# Fitting a helical minibinder to a STAS/SEC14 domain

The surface this binder covered was mostly hydrophobic. One helix of the target offered a run of leucine, isoleucine and aromatic side chains, and beside it lay a greasy patch formed by strands and another helix. The target was a STAS/SEC14 domain-containing protein from a Gammaproteobacteria bacterium, and the binder was a 63-residue minibinder built on two helices.

Target sequence: MPIRMRFMPQRGLLVSVAHGRLTMDDLLHHRQRVAESTHYHPGLHLLFDTRRTSAIGVSGDAVRTFAGFGQPGQRRFARMALLVGSDLHYGISRIFQAYAGQHDESTLRIIRDPGEAWRWINER

Starting binder: MDKKLKKAADKFTDKMAKKIVKEIQKENGGLSDKELEKLFKKIKKLLMKSFVSWHRLLSFLFN

A model of the two together, with the target as the first chain:
């Protein structure tokens, strides 16, 4: 699987690590596995590590698996760290955060340094 | 993509494309103005594709 997931219940944390080419289908599967997990709860924190992905995900955008797995726009995690491996992804992600309107620095951070990401996502 | 987001994407990809062209010119030297412009346009197009793709993934992941 392109996204490897590790639930860490003692830390209230999910660590997801993406490898290679990250696609919309991969993110859909990730959402489904989160929704189905017995460890999931709305207070969970997410560390999503994309440092090992290629810069381009070819879109499975026409994939509308409508089956209702997860609800778009609903906050699924109390705190989210996006760990990025390039200035390109960092810049795009910061622009997303600025224009998305739903996530400020208290709920979503875009981070280059893995130590910083780990410290922030484990704060309670 | 709304107008403000598109403007931000254009500005960001212009900046990144200029940086990349500058680094390529340092490494290879001697590119003509025509070659530089062609290179900039090609890189800008690729960066815009990357922007759209990554932004869409983030929108799905976090929204």
């Amino acid at each position: 699987m392109p996204i490897r997931m590790r639930f860490m219940p003692q830390r209230g944390l999910l660590v997801s690590v993406a490898h290679g080419r990250l696609t919309m289908d991969d993110l859909l599967h990730h959402r489904q596995r989160v929704a189905e997990s017995t460890h999931y709860h709305p207070g969970l924190h997410l560390l999503f590590d994309t440092r090992r992905t290629s810069a381009i995900g070819v879109s499975g955008d026409a994939v509308r698996t409508f089956a209702g797995f997860g609800q778009p726009g609903q906050r699924r995690f109390a705190r989210m760290a996006l760990l990025v491996g390039s200035d390109l992804h960092y810049g795009i992600s910061r622009i997303f955060q600025a224009y998305a309107g739903q996530h400020d620095e208290s709920t979503l951070r875009i981070i280059r340094d893995p130590g910083e990401a780990w410290r922030w996502i484990n704060e309670r | 993509m709304d107008k403000k987001l598109k403007k931000a994407a254009d500005k960001f990809t212009d900046k990144m494309a200029k940086k990349i062209v500058k680094e390529i010119q340092k490494e290879n030297g001697g590119l003509s103005d025509k070659e530089l412009e062609k290179l900039f346009k090609k890189i800008k197009k690729l960066l815009m594709k990357s922007f759209v793709s990554w932004h869409r993934l983030l929108s799905f992941l976090f929204n």

The binder's first helix lay along the target's L88 to Y99 stretch, while the end of its second reached across to the target's L27, F48 and M80. All structures and binding effects here were computed, and none should be taken as a laboratory finding. Every substitution was in the binder, and each candidate was made from the running best and compared with it.

## Candidate 1: L5T, R56K, N63L

Binder L5 had rested on target Y99, R56 on target M24, and N63 had shared a backbone hydrogen bond with target G73. Predicted affinity increased, and all three substitutions were carried forward.

T5 and K56 only grazed the target, but L63 traded the hydrogen bond for contact with target F96, A100 and Q102. Covering that partly nonpolar patch plausibly helped, though the three effects could not be separated.

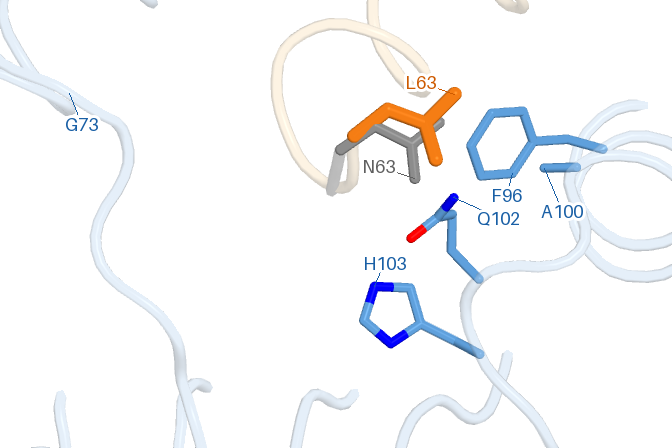
N63L near target G73, F96, A100, Q102 and H103, with the old side chain gray, the new one orange and target residues blue. These views use one predicted model apiece and draw its polar contacts as dashes; only those that persist from model to model count as bonds in the text.

## Candidate 2: T5K, L47W, F60L

Binder T5 had brushed target I95 and Y99, and L47 had leaned on target L88. F60 had covered target M24, L27, L28 and R31, with a backbone hydrogen bond to the last. Predicted affinity was far lower.

No reliable binding arrangement emerged, leaving no new contacts to inspect. The bulky tryptophan may have been hard to accommodate, but the cause stayed uncertain.

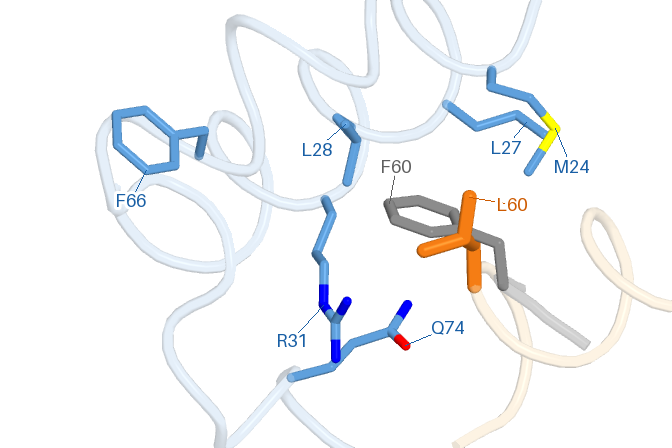
F60L beside target M24, L27, L28 and R31.

## Candidate 3: L57I, L61R, L63M

Binder L57 had touched target L22, L27 and I56, and L63 the patch around target F96. L61 had sat against target L27 and F48, its backbone hydrogen-bonded to target Q74. The result was a steep fall in predicted affinity.

The binder could not be placed with confidence. Arginine was the likeliest culprit, since burying a charge among nonpolar side chains is costly.

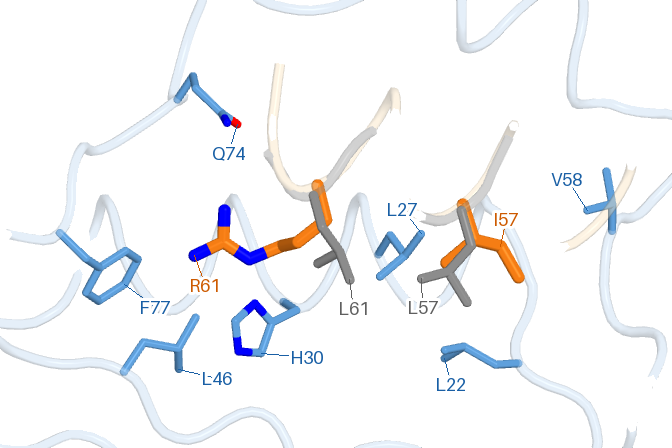
L57I and L61R with target L22, L27, H30 and Q74.

## Candidate 4: F51R, L61R

Binder F51 had lain on target I92 and I95, and L61 on target L27 and F48. Predicted affinity decreased sharply.

The model again found no convincing complex. Both substitutions put a charge where a hydrophobic contact had been, and either might have been enough.

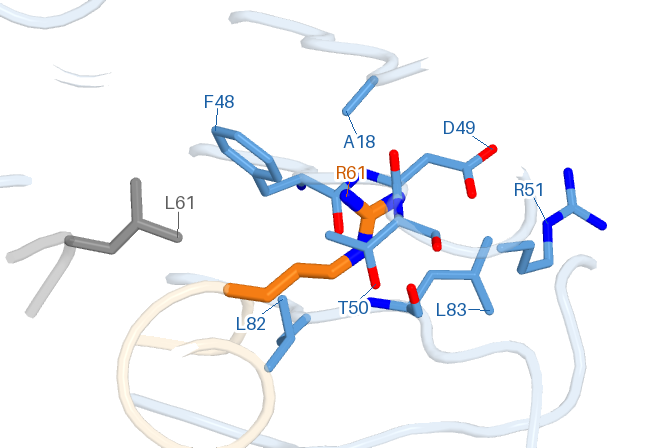
L61R, laid onto the earlier design's pose, near target F48, T50 and L82.

## Candidate 5: K4R, F60I

Binder K4 had lain against target Y99, and F60 against target M24, L27, L28 and R31. Predicted affinity was essentially unchanged, so the running best stayed.

R4 still met the tyrosine. I60 kept the methionine and both leucines, while losing the contact and hydrogen bond with target R31. This suggested that hydrophobic coverage mattered more at position 60 than the ring itself.

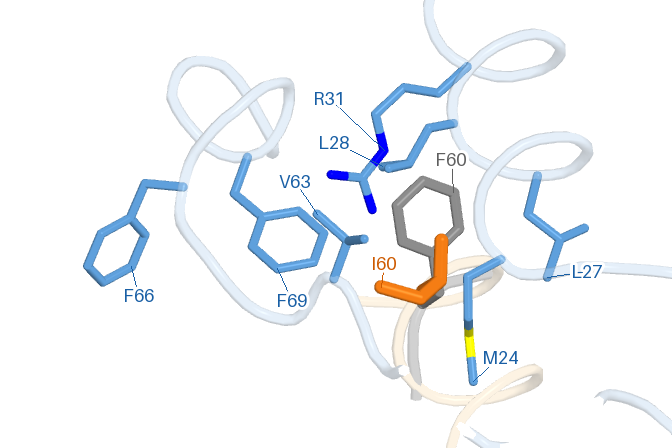
F60I beside target M24, L27, L28 and R31.

## Candidate 6: A8L, F60Y, L63I

Binder A8 had faced target I95 and Y99, F60 the patch around target L27, and L63 target F96, A100 and Q102. This candidate's predicted affinity was much lower.

L8 kept the alanine's partners. Y60 lost both target leucines and met M24 and F66, while I63 left its patch and only skimmed residues around target Q74. Displacement of the binder's tail probably contributed.

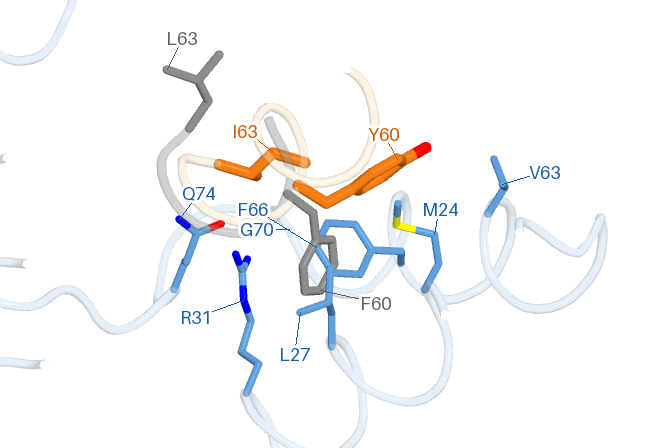
F60Y and L63I among target M24, L27, R31, F66 and Q74.

## Candidate 7: F60A, L63N

Binder F60 had spanned target M24, L27, L28 and R31, and L63 had covered target F96, A100 and Q102. Predicted affinity decreased.

A60 reached only the methionine, and the restored N63 made just glancing contact with target F96, A100 and H103. Both substitutions removed nonpolar surface, a likely reason for the loss.

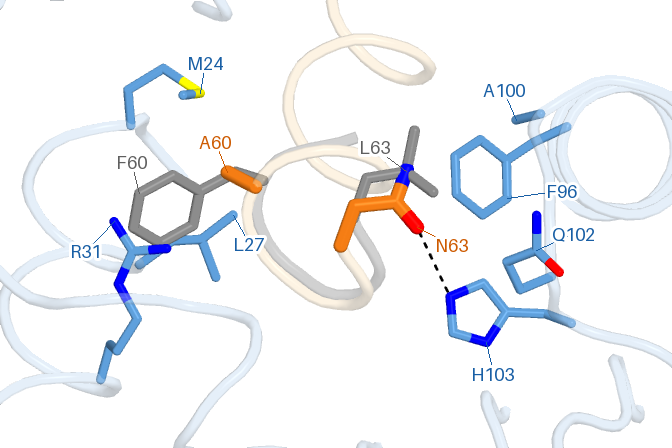
F60A and L63N with target M24, L27, F96 and A100.

## Candidate 8: W54I, F60W, L61D

Binder W54 had nestled among target T50, I56, H89 and I92 and hydrogen-bonded to target S93. F60 and L61 had both touched target L27, with L61 also on target F48. Predicted affinity was far lower.

No dependable pose came out. Isoleucine cannot supply tryptophan's side-chain hydrogen bond, and aspartate suits an oily site poorly, so there were several plausible causes.

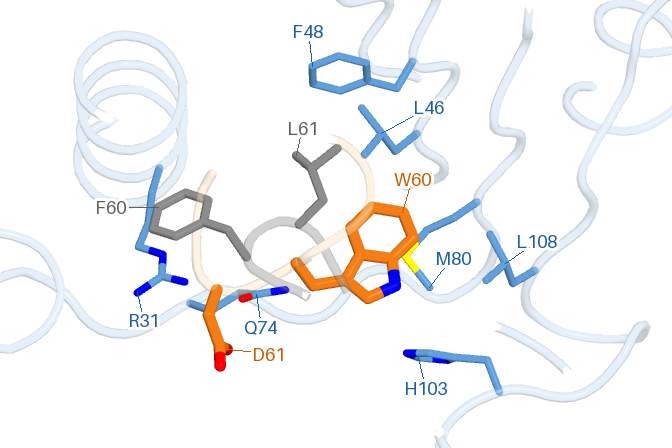
F60W and L61D, laid onto the earlier design's pose, near target R31, F48, Q74 and M80.

## Candidate 9: L57P, F62L

Binder L57 had contacted target L22, L27 and I56. F62 had fitted among target M80, L82, F96 and L108, with a backbone hydrogen bond to target H103. A large decrease in predicted affinity followed.

The binder's position became uncertain. Proline lacks the backbone NH that a helix relies on, so it may have distorted this contact-rich segment.

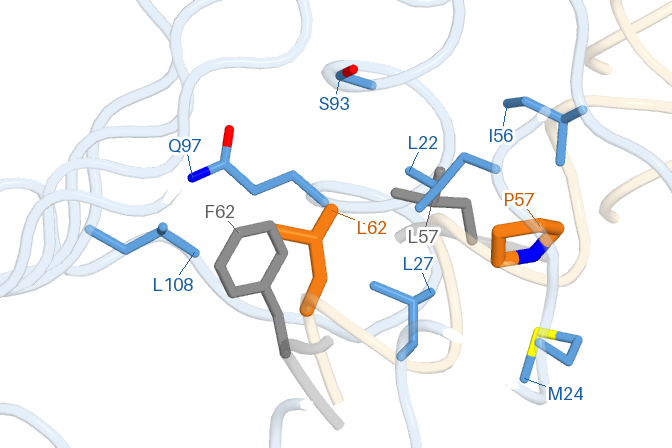
F62L and L57P with target L22, L27, S93 and L108.

## Candidate 10: M16F, S50Q

Binder M16 had rested on target L88, and S50 had only just reached target L88 and I92. Predicted affinity was higher, and this candidate became the running best, keeping both substitutions.

F16 covered target D87 as well as L88, and the longer Q50 settled against that same leucine. Enclosing it more fully probably helped, although neither substitution was tried alone.

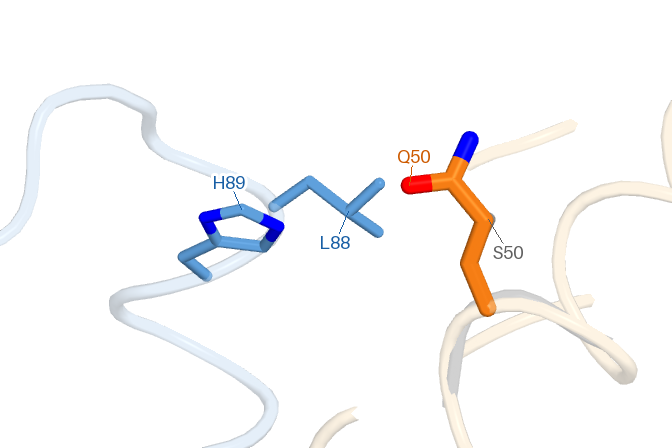
S50Q beside target L88 and H89.

## Candidate 11: L47I, L58Y, L61Y

Binder L47 had touched target L88, L58 target S93 and F96, and L61 target F48. Predicted affinity decreased greatly.

I47 kept its partner, and Y58 reached target F96, Q97 and L108. Y61 added target L27 and R31 and a hydrogen bond to target H30. Elsewhere, however, binder K4, A8 and W54 lost contacts. The larger rings may have shifted the binder enough to outweigh their local gains.

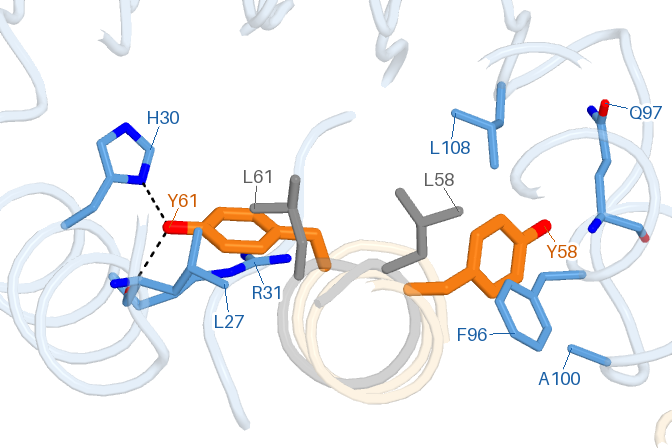
L61Y and L58Y among target L27, H30, R31, F96 and L108.

## Candidate 12: F12M, L47I, L61V

Binder F12 had covered target L88, G91 and I95, with L47 also on that leucine and L61 on target F48. Predicted affinity was lower.

M12 exchanged target L88 for I92, and I47 now only grazed L88. V61 kept target F48, but its backbone hydrogen bond moved from target Q74 to R76. Thinner coverage of target L88 was one possible explanation.

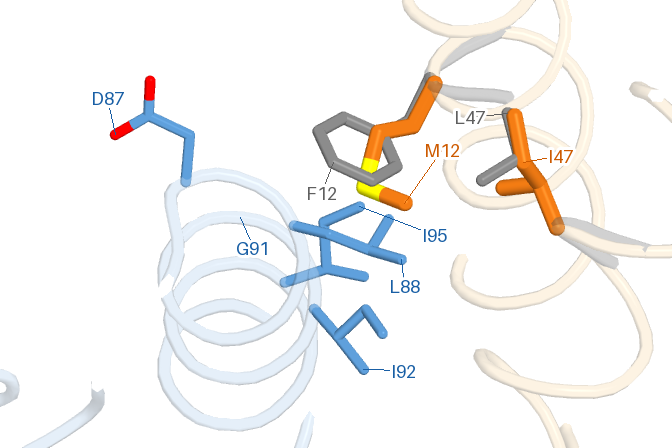
F12M and L47I around target L88, G91, I92 and I95.

## Candidate 13: F12P, F16I, F51L

These three binder phenylalanines had together covered target D87, L88, G91, I92 and I95. Replacing them made predicted affinity much lower.

The model gave no trustworthy placement. The proline probably disrupted the first helix, and losing three rings would also have shrunk the hydrophobic face.

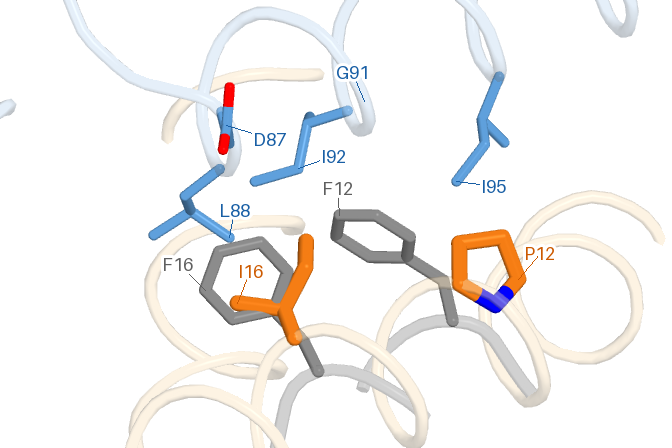
F12P and F16I along target D87, L88, G91 and I95.

## Candidate 14: A8D, F16I, F62M

Binder A8 had faced target I95 and Y99, F16 target D87 and L88, and F62 the pocket of target M80, L82, F96 and L108. Predicted affinity fell a long way.

D8 gained a hydrogen bond to target Y99 but put a charge beside I95. I16 scarcely reached target L88, M62 lost target L82, and binder L63 came off target F96 and A100. One new hydrogen bond apparently could not offset looser packing.

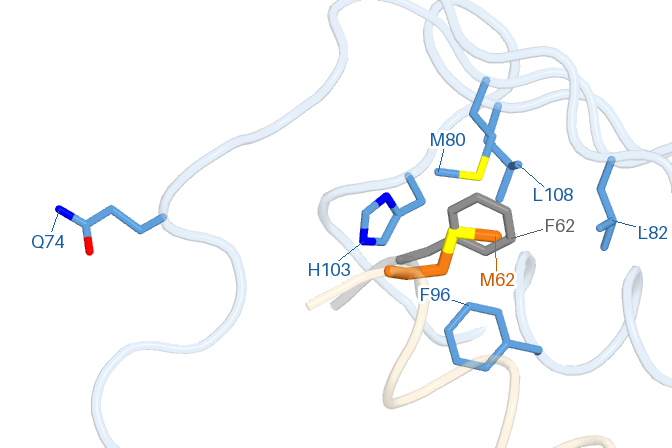
F62M among target M80, L82, F96, H103 and L108.

## Candidate 15: D2S, H55V

Binder D2 had lightly touched target Y99, and H55 had lain against target F96. Predicted affinity decreased here.

S2 had no lasting contact, and V55 only brushed target I92 and F96. Valine is more hydrophobic than histidine but shorter and less suited to helices, so reach and shape may have mattered more.

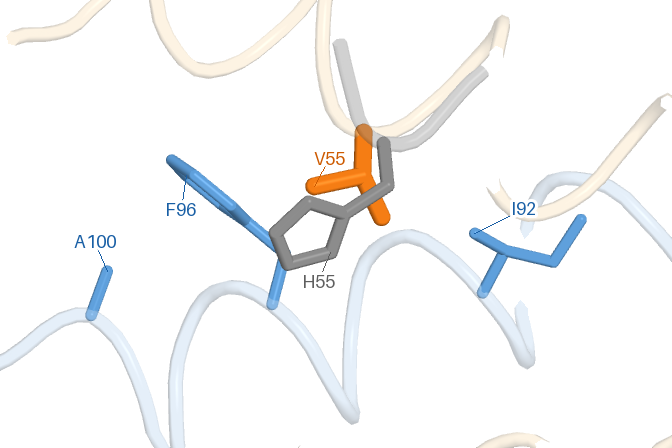
H55V near target I92, F96 and A100.

## Candidate 16: L58M, F60K

Binder L58 had sat on target S93 and F96, and F60 on target M24, L27, L28 and R31. The pair left predicted affinity far lower.

No well-defined complex was found. Lysine would have put a positive charge on a greasy patch next to a target arginine, making it the stronger suspect.

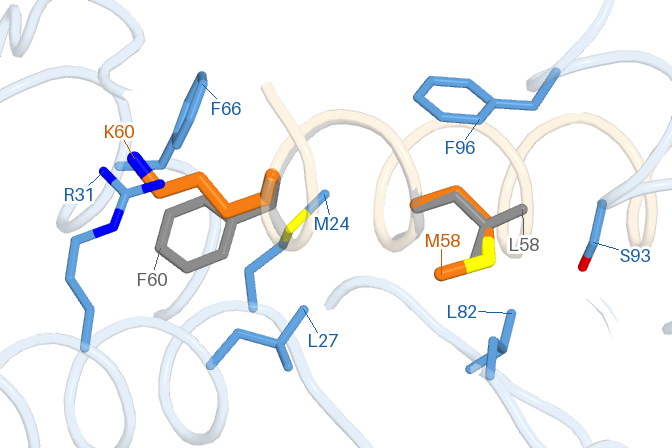
F60K and L58M with target M24, L27, R31, S93 and F96.

## Candidate 17: A8M, S59T, F62L

Binder A8 had touched target I95 and Y99, S59 had skimmed target F96, and F62 had filled the pocket around target M80 and L82. Predicted affinity was lower.

M8 lost target I95, and T59 stayed peripheral. As in candidate 14, position 62 lost target L82, and binder L63 left target F96 and A100. The phenyl ring may therefore both fill the pocket and position its neighbor.

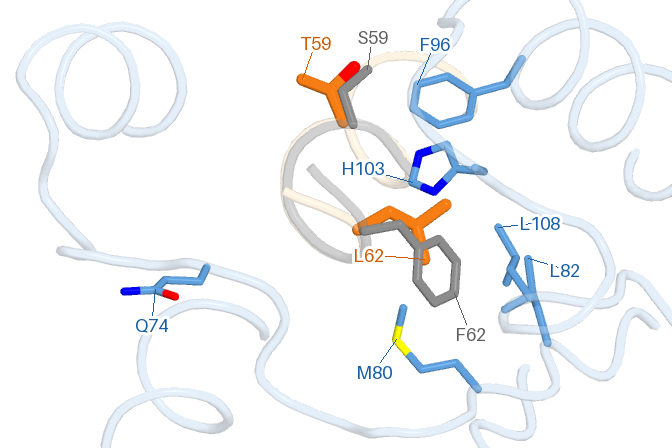
F62L and S59T near target M80, L82, F96 and L108.

## What this target wants from a binder

The best design was candidate 10, carrying L5T, M16F, S50Q, R56K and N63L. Its modelled interface was confident, and its predicted affinity was far higher than the starting binder's.

Final binder: MDKKTKKAADKFTDKFAKKIVKEIQKENGGLSDKELEKLFKKIKKLLMKQFVSWHKLLSFLFL

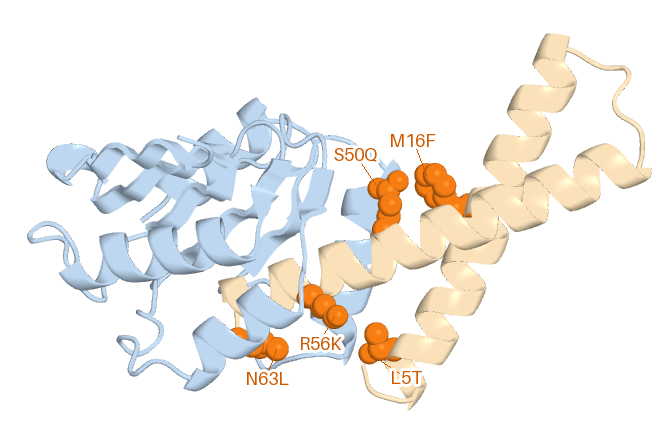
The final complex, with the target pale blue, the binder pale orange and side chains that differ from the start as orange spheres.

The predictions favored a continuous hydrophobic face along the target's L88 to Y99 helix. On the binder, that meant F12, F16, L47 and Q50 around target L88, F51 on target I92 and I95, and a small alanine at position 8, with K4 resting on target Y99.

The end of the binder's second helix carried much of the remaining interface. The favored set was W54 with its hydrogen bond to target S93, the H55 ring on target F96, leucines at 57, 58, 61 and 63, and F62 in the pocket at target M80 and L82. Position 60 appeared to need a sizeable nonpolar side chain, either phenylalanine or isoleucine.

The predictions disfavored charges at binder positions 8, 51, 60 and 61, prolines within either helix, tyrosines in the 58 to 61 stretch, and loss of the ring at 62. An added hydrogen bond did not rescue designs whose packing suffered. Since the substitutions always came in groups, these preferences remain inferences about the individual positions.